# Fitting a minibinder to a Ppx/GppA phosphatase domain protein

The target is a Ppx/GppA phosphatase domain-containing protein from Hydrogenophaga, possibly just one domain of it.

Target sequence: MNAADTGPQLALDIGARETMITAATGVSWTLPVGTGSLWPLTPSGPSALAVENGIQTVEDAIERIAAQVPRGARMVLSARSLAPLQRGGAIAALAQGSIGLDGIEREYQLLAARAVGAPSVRSTGFDDAAGDAVLLILRELMHHLGVVSLQPRG

The site is mostly helical, with a few loop residues, and it mixes acidic stretches with nonpolar patches. A 64-residue minibinder meets it with two helices.

Starting binder sequence: RRERLERRIRSAISMLRMMVDNFVYHGPNFSEEQKRSFRDQLPQMLANLGRSIEDYIEELRREQ

The two are predicted to dock like this:
């Protein structure tokens, strides 16, 4: 057993226009960001500028509630939050366990490389574009709320 | 607060570096549309970095 198993747990549901975080007590927070609110969902994925603007948008949303949310939490992802990642293949291992900030950062670096047009290309499809948005939201949540791990709802 | 702004600045610099490196190393193979996209995005990304640095300087003043 490790420290992540004993920390607080937060439920996370990322929709098209909103992201909801719910504590075990039933207290919830809603962020006005989602898979369809950061950038246009195109086959080529977000541009570098869109990614940068998306980071700022998500950071600003999180900052309004960050003081209220327990630090060091494990986040348990709803099925619809997880589905775009699994179909895109970016975080396929998440379905088999949990992933920490280092794993999310690795996936983010692939997103950034695609956004700048690097030749080593992961082909993007419609599900990949939504997966990129989920990935960005997860990354910012982990950084700004001190989230230690992400796992599927069980 | 200052840690968040530091992270934002480093992220912006990293993105700009990747973008410029990609253009310099692979630009001869870029289409005219790709070249225009690069030119159209660059000023806004530089402005974003500048704004982040201004915010960081202001935060340093508050801490003194």
């Amino acid at each position: 057993m490790n420290a992540a198993d004993t920390g607080p747990q937060l439920a996370l549901d990322i929709g098209a226009r909103e992201t909801m975080i719910t504590a075990a007590t039933g207290v919830s927070w809603t962020l006005p960001v989602g898979t369809g609110s950061l950038w246009p969902l195109t086959p080529s994925g977000p541009s570098a500028l869109a990614v940068e603007n998306g980071i700022q948008t998500v950071e600003d949303a999180i900052e309004r509630i960050a003081a209220q949310v327990p630090r060091g939490a494990r986040m348990v992802l709803s099925a619809r939050s997880l589905a775009p990642l699994q179909r895109g293949g970016a975080i396929a291992a998440l379905a088999q366990g949990s992933i920490g900030l280092d794993g999310i950062e690795r996936e983010y670096q692939l997103l950034a490389a695609r956004a700048v047009g690097a030749p080593s290309v992961r082909s993007t499809g419609f599900d990949d574009a939504a997966g990129d948005a989920v990935l960005l939201i997860l990354r910012e949540l982990m950084h700004h709320l001190g989230v230690v791990s992400l796992q599927p709802r069980g | 607060r200052r840690e968040r702004l530091e992270r934002r600045i480093r992220s912006a610099i990293s993105m700009l570096r990747m973008m410029v490196d990609n253009f310099v190393y692979h630009g001869p193979n870029f289409s005219e549309e790709q070249k225009r996209s690069f030119r159209d995005q660059l000023p806004q990304m530089l402005a974003n970095l500048g704004r982040s640095i201004e915010d960081y300087i202001e935060e340093l003043r508050r801490e003194q």

Binder helix 1 runs from the target's E63 and H144, past A112 and V116, to the target loop at P119. Binder helix 2 lies beside the target's A48, L49 and E52.

Every structure and binding outcome here comes from computation, with nothing measured. Each candidate is compared with the template, the best design so far, and its edits carry forward only if it ranks higher.

## Helix 1 and the surface beneath it

Problem: Would M18F, in helix 1, strengthen how the binder grips the target?

Solution: No, M18F weakens the predicted grip. Methionine rests against the target's A112 and V116. Phenylalanine keeps both and reaches Q109, but binder N22 loses its hydrogen bond to the backbone of target G117. The rigid ring may nudge this end of the helix out of place. The template keeps M18.

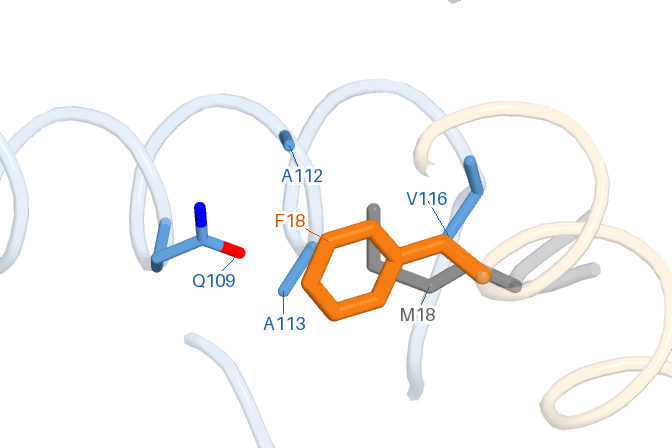
M18F, with the old side chain in gray, the new one in orange, and target Q109, A112, A113 and V116 in blue. Throughout, dashed lines are the polar contacts of just the one model drawn; the discussion ignores those that don't recur across predictions.

Problem: Do R7Y and N22Y, both in helix 1, make the binder less effective?

Solution: No, the pair is predicted to be about equally effective. Binder R7 touches only target H143, whereas Y7 also meets E59 and H144 and hydrogen-bonds to R139 and E140. Binder Y22 keeps the backbone bond to target G117 but drops the one to V116, and takes over from binder H26 against target P119. Gains and losses may cancel, and neither edit is kept.

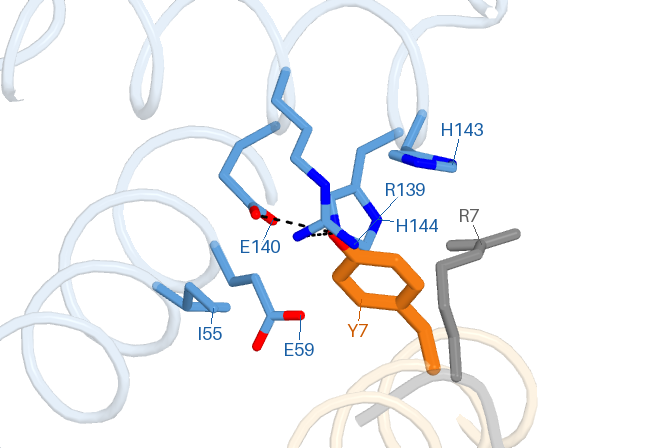
R7Y among target E59, R139, E140, H143 and H144.

## Helix 2 and its neighbours in helix 1

Problem: Should we expect A47K to leave binding intact, or change it?

Solution: A47K leaves predicted binding intact. Neither alanine nor lysine makes lasting contact with the target from this helix 2 position, which probably explains the indifference. The template stays as it is.

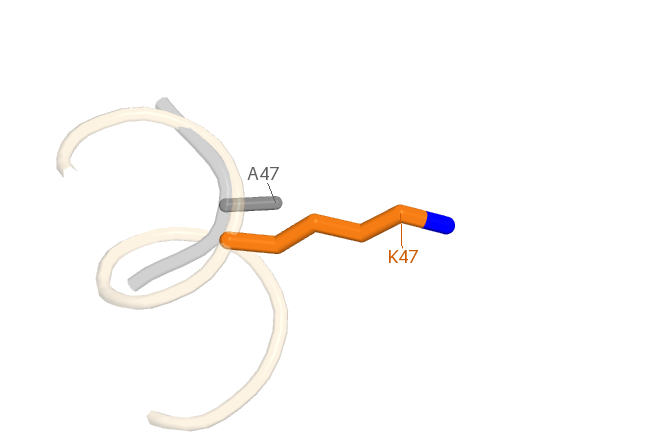
A47K, with no target residue near enough to draw.

Problem: With M45K, in helix 2, does the binder become less sticky toward the target?

Solution: Yes, M45K is predicted to be less sticky. Methionine lies against the target's A48 and L49, and lysine gives up both for a salt bridge with target E52. The charge pair apparently cannot repay the lost nonpolar contact, so M45 stays.

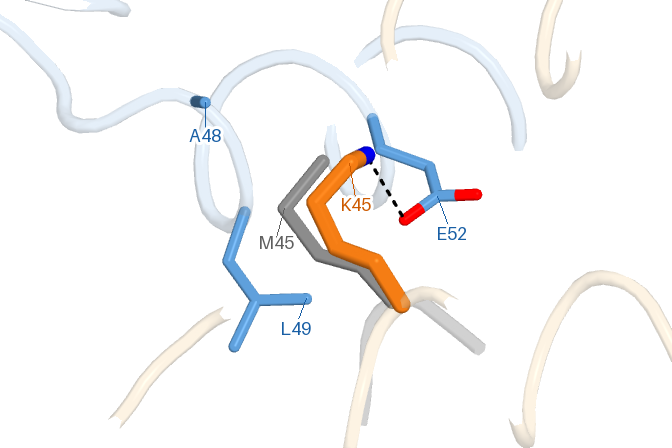
M45K beside target A48, L49 and E52.

Problem: Would Q41Y and M45N together tighten the grip of helix 2?

Solution: No, the pair greatly weakens the predicted grip. In the template, binder Q41 hydrogen-bonds to the backbone of target L49, while binder M45 covers target A48 and L49. The candidate cannot be placed reliably, so its contacts are unknown and neither edit can take the blame alone. Both are dropped.

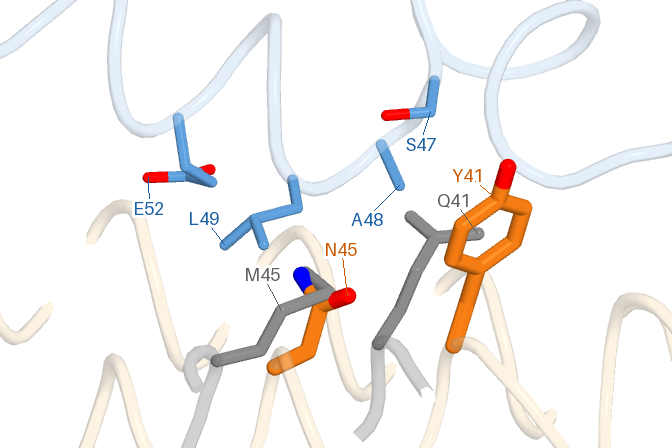
M45N and Q41Y near target S47, A48, L49 and E52.

Problem: Do S11D and M18N, in helix 1, render the binder less effective?

Solution: No, their computed binding is about the same. Binder S11 only grazes target I55 and Y108. Aspartate forms a salt bridge with target R139 but sits near the like charge of E140. Binder N18 keeps target V116 and loses A112. The new attraction may offset those costs, and the template is unchanged.

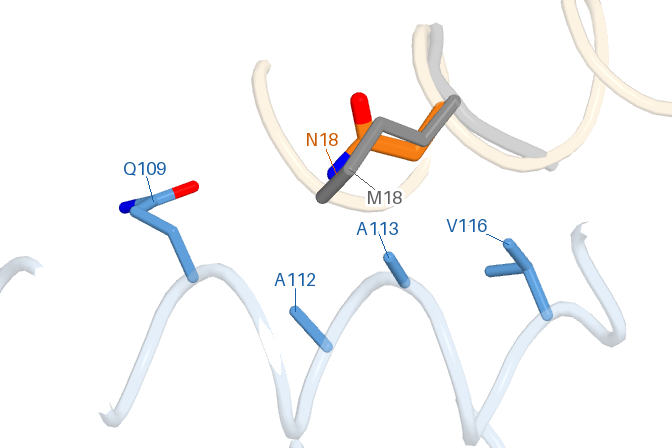
M18N facing target Q109, A112, A113 and V116.

Problem: Should we expect H26S with M45Y to preserve binding, or change it?

Solution: The pair changes predicted binding for the worse. It replaces the helix 1 histidine that touches target P119 and the helix 2 methionine over target A48 and L49. No trustworthy pose emerges, so contacts cannot show which edit matters. Neither carries forward.

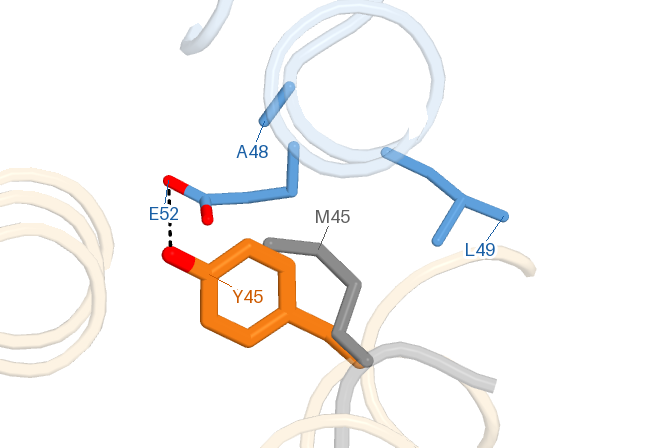
M45Y beside target A48, L49 and E52.

## Along helix 1, between the target's histidines and its loop

Problem: With R7F, does the binder become less sticky?

Solution: No, R7F is predicted to make it stickier, and this candidate becomes the template. Where arginine touches only target H143, phenylalanine nestles against R139, H143 and H144. Binder S11 gains a hydrogen bond to target R139, though binder N22 loses its bond to target G117. A neutral ring plausibly suits these flat side chains better than a positive charge does. The earlier tyrosine came paired with N22Y, which may have masked a similar benefit.

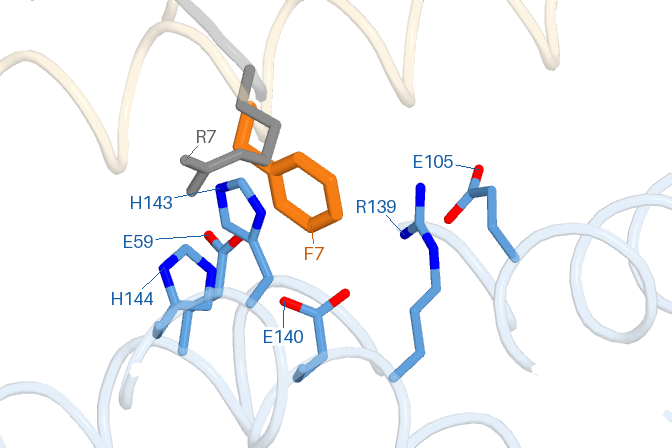
R7F among target R139, E140, H143 and H144.

Problem: Would N22E in helix 1 and N48E in helix 2 strengthen the binder's hold?

Solution: No, together they make the predicted hold far weaker. Binder E22 touches target V116 and A118 but lacks asparagine's hydrogen bond to the V116 backbone. Binder position 48 only brushes target L49, E52 and N53, before and after. The lost bond and extra negative charge near an acidic surface are both plausible causes. The template keeps both asparagines.

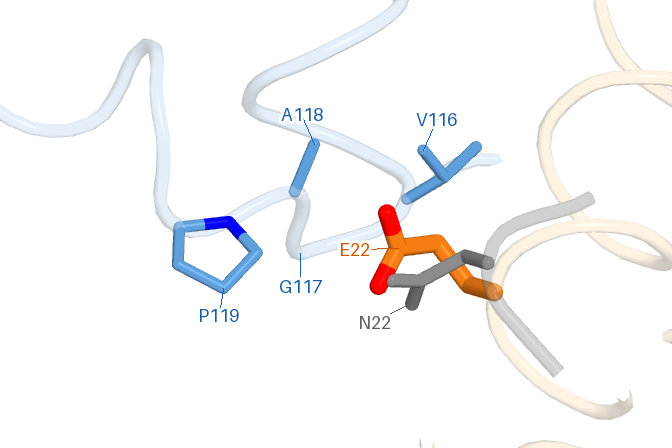
N22E beside target V116, G117, A118 and P119.

Problem: Does M18V make the binder less effective?

Solution: Yes, M18V is predicted to be far less effective and is dropped. The template's methionine spans target A112, A113 and V116, while the valine candidate has no dependable placement. Valine is short, branches close to the backbone and favors helices less. Shape may matter more than greasiness here, since asparagine is tolerated alongside S11D.

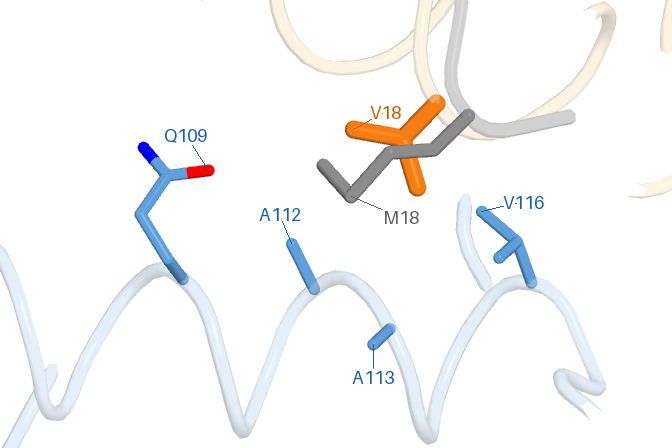
M18V facing target Q109, A112, A113 and V116.

Problem: Should we expect R1S and M19L to leave binding as it is, or shift it?

Solution: They shift predicted binding for the better, and both join the template. At the binder's N-terminal tip, R1 has no stable partner, whereas S1 hydrogen-bonds through its backbone to target E63. In helix 1, L19 leans on target V116 just as methionine does. The new bond or leucine's fit could be responsible, but neither edit is tested alone.

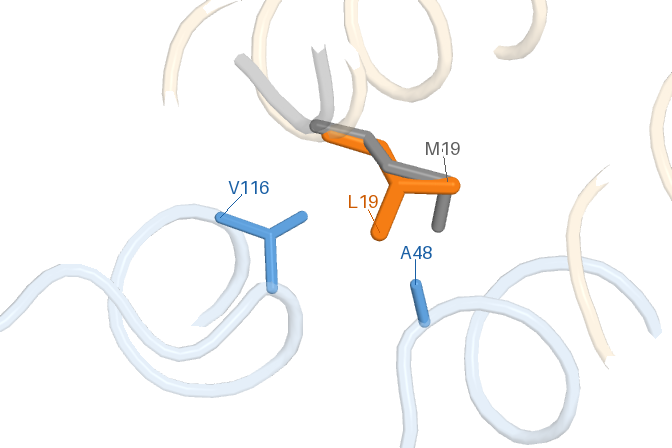
M19L near target A48 and V116.

Problem: With R4I, early in helix 1, does the binder lose stickiness?

Solution: No, R4I is predicted to be stickier and enters the template. Arginine lies against target E59, E63 and H144 and forms salt bridges with D60 and E63. Isoleucine keeps the same packing partners without the bridges. Exposed salt bridges often contribute little because water competes for the charges, so a compact nonpolar side chain may fill this spot at lower cost.

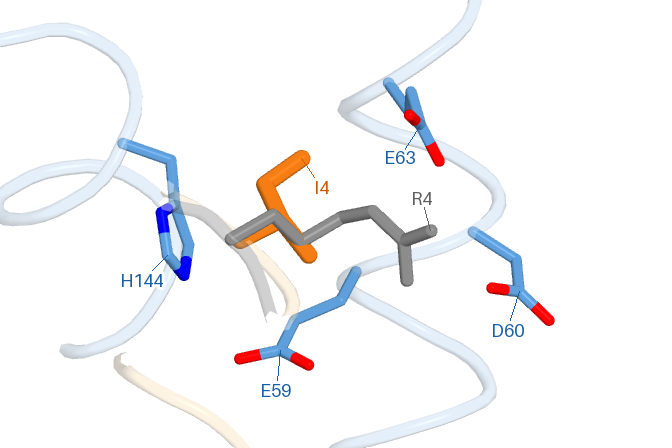
R4I among target E59, D60, E63 and H144.

## Both helices across the target's helical face

Problem: Would Q41I, in helix 2, strengthen the grip?

Solution: No, with Q41I predicted binding stays roughly level. Glutamine touches target L49 and hydrogen-bonds to the backbones of A48 and L49, while isoleucine only skims target S47 and L49. The contacts do not explain why that loss costs so little. The template retains Q41.

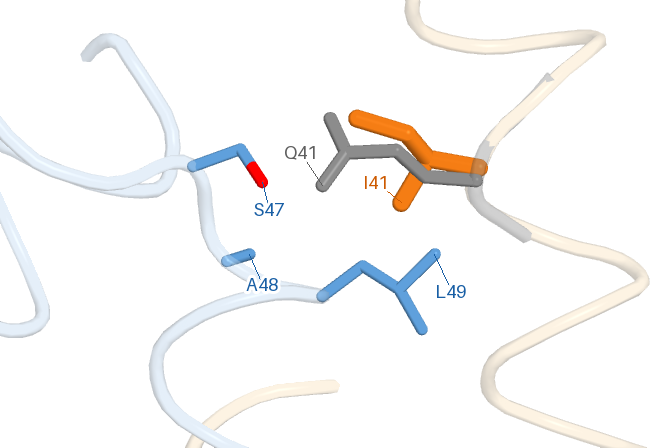
Q41I beside target S47, A48 and L49.

Problem: Does F7R, restoring the starting residue in helix 1, render the binder less effective?

Solution: Yes, F7R is less effective in the prediction. Arginine keeps target H143 and hydrogen-bonds to H144, but loses the ring's contacts with R139 and E140. Binder S11 also loses its bond to target R139, and binder M45 parts from target E52. The reversal supports a preference for the ring, and F7 stays.

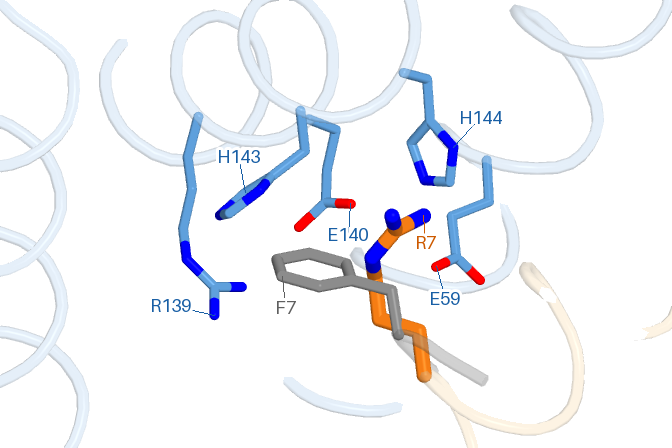
F7R among target E59, R139, E140, H143 and H144.

Problem: Should we expect M15L and Y25D, both in helix 1, to leave binding intact, or change it?

Solution: They improve computed binding, and both carry forward. Binder L15 keeps methionine's contacts with target V51 and A112 and trades A48 for E52. Binder N48 also settles against target E52. Binder position 25 has no lasting target contact with either side chain, so leucine is the likelier contributor, though no candidate isolates it.

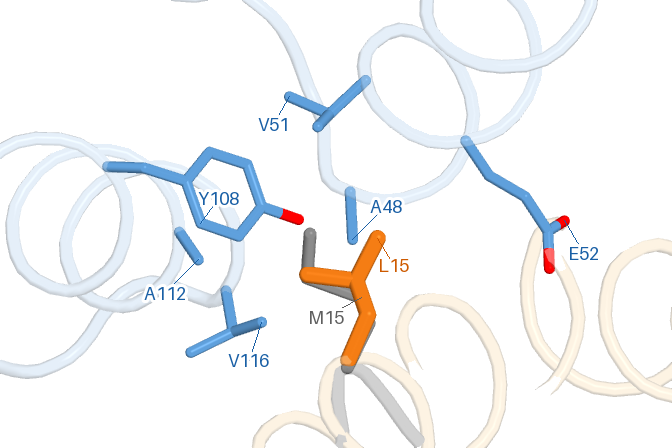
M15L among target A48, V51, E52 and A112.

Problem: With L15R, does the binder become less sticky?

Solution: Yes, L15R is predicted to be far less sticky. Arginine forms a salt bridge with target E52, hydrogen-bonds to Y108 and touches I55, but it leaves V51 and A112 and approaches the positive R139. Binder S1 and I4 lose target E63, and I4 also loses target E59. A long, charged side chain here probably unsettles the helix's fit. The template keeps L15.

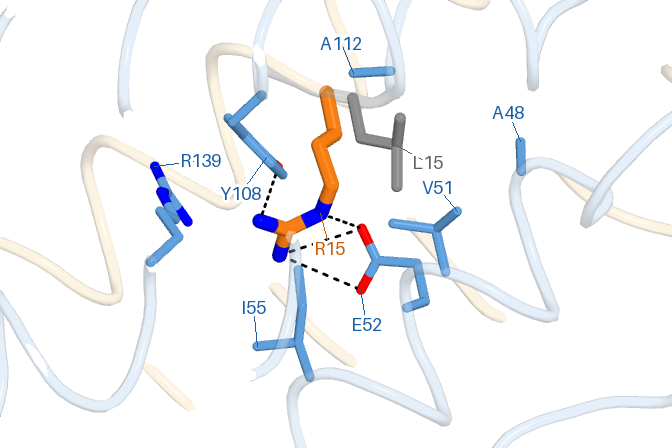
L15R among target V51, E52, I55, Y108, A112 and R139.

Problem: Would S11D in helix 1 and Q41E in helix 2 give a firmer grip?

Solution: No, the pair leaves the predicted grip about the same. Binder D11 turns a hydrogen bond with target R139 into a salt bridge and touches I55, but sits near the acidic E59 and E140. Binder E41 keeps target L49 and swaps the A48 backbone bond for a bond to S47. Binder L15 and M45 lose target V51 and E52, respectively. These trades seem to balance, and neither edit is kept.

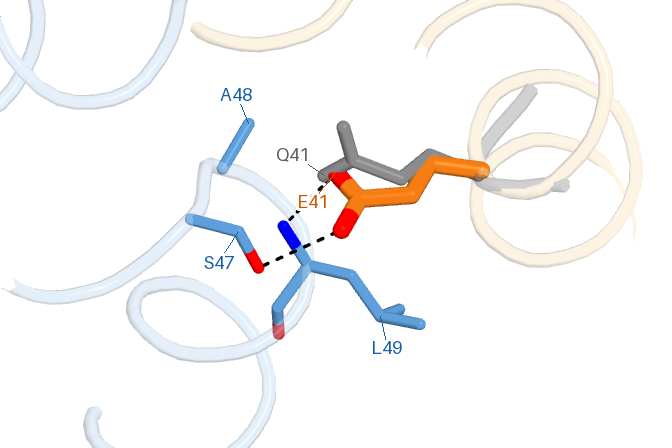
Q41E beside target S47, A48 and L49.

Problem: Does R8I, in helix 1, make the binder less effective?

Solution: Yes, R8I is predicted to be far less effective, so R8 stays. Arginine lies along target Q56 and E59 and forms salt bridges with E59 and D60. The candidate's pose is too uncertain to read, but isoleucine cannot pair with those acids. Unlike the charge at binder position 4, this one appears to matter.

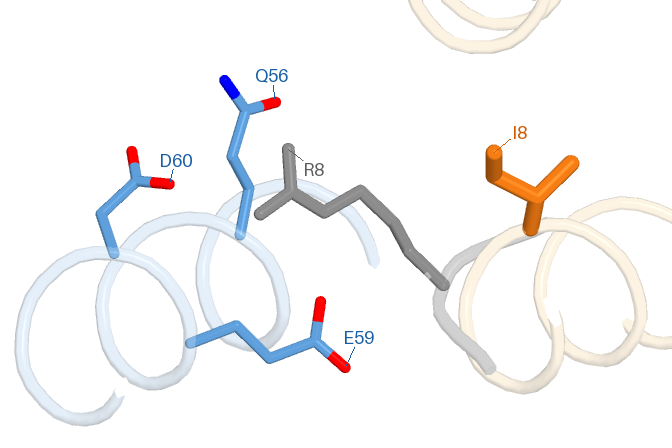
R8I laid onto the template's pose, beside target Q56, E59 and D60.

## The whole interface

The best design carries R1S, R4I, R7F, M15L, M19L and Y25D. Its predicted binding ranks far above the start's, and its interface is modelled with confidence.

Final binder sequence: SREILEFRIRSAISLLRMLVDNFVDHGPNFSEEQKRSFRDQLPQMLANLGRSIEDYIEELRREQ

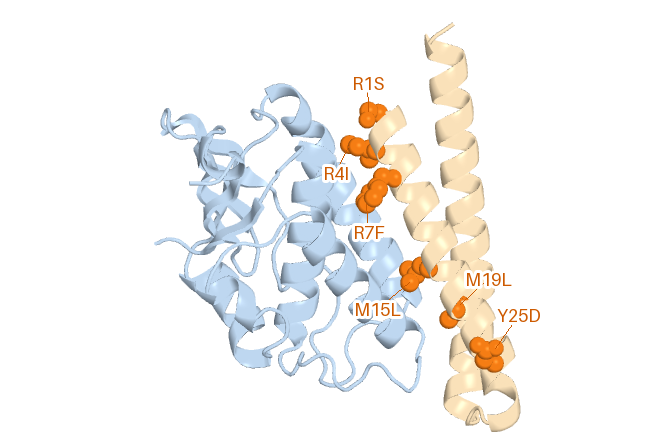
The final complex, with the target in pale blue, the binder in pale orange and side chains that differ from the start as orange spheres.

The predictions favor a largely nonpolar face on helix 1. That means isoleucine at binder position 4 by target H144, phenylalanine at 7 against target R139, H143 and H144, and methionine at 18 over target A112 and V116. Leucines at binder positions 15 and 19 and serine at 1 are favored too, though only as parts of paired edits.

Around that face, the predictions favor keeping binder R8 opposite target E59 and D60, binder M45 over target A48 and L49, and, less certainly, binder N22 at the backbone of target V116. Binder positions 11, 41 and 47 look more forgiving.

They argue against arginine at binder positions 7 and 15, isoleucine at 8, valine or phenylalanine at 18, lysine at 45, and paired glutamates at 22 and 48. Despite this target's acidic surface, the modelled designs fare worse when they give up nonpolar contact to gain a salt bridge with its E52.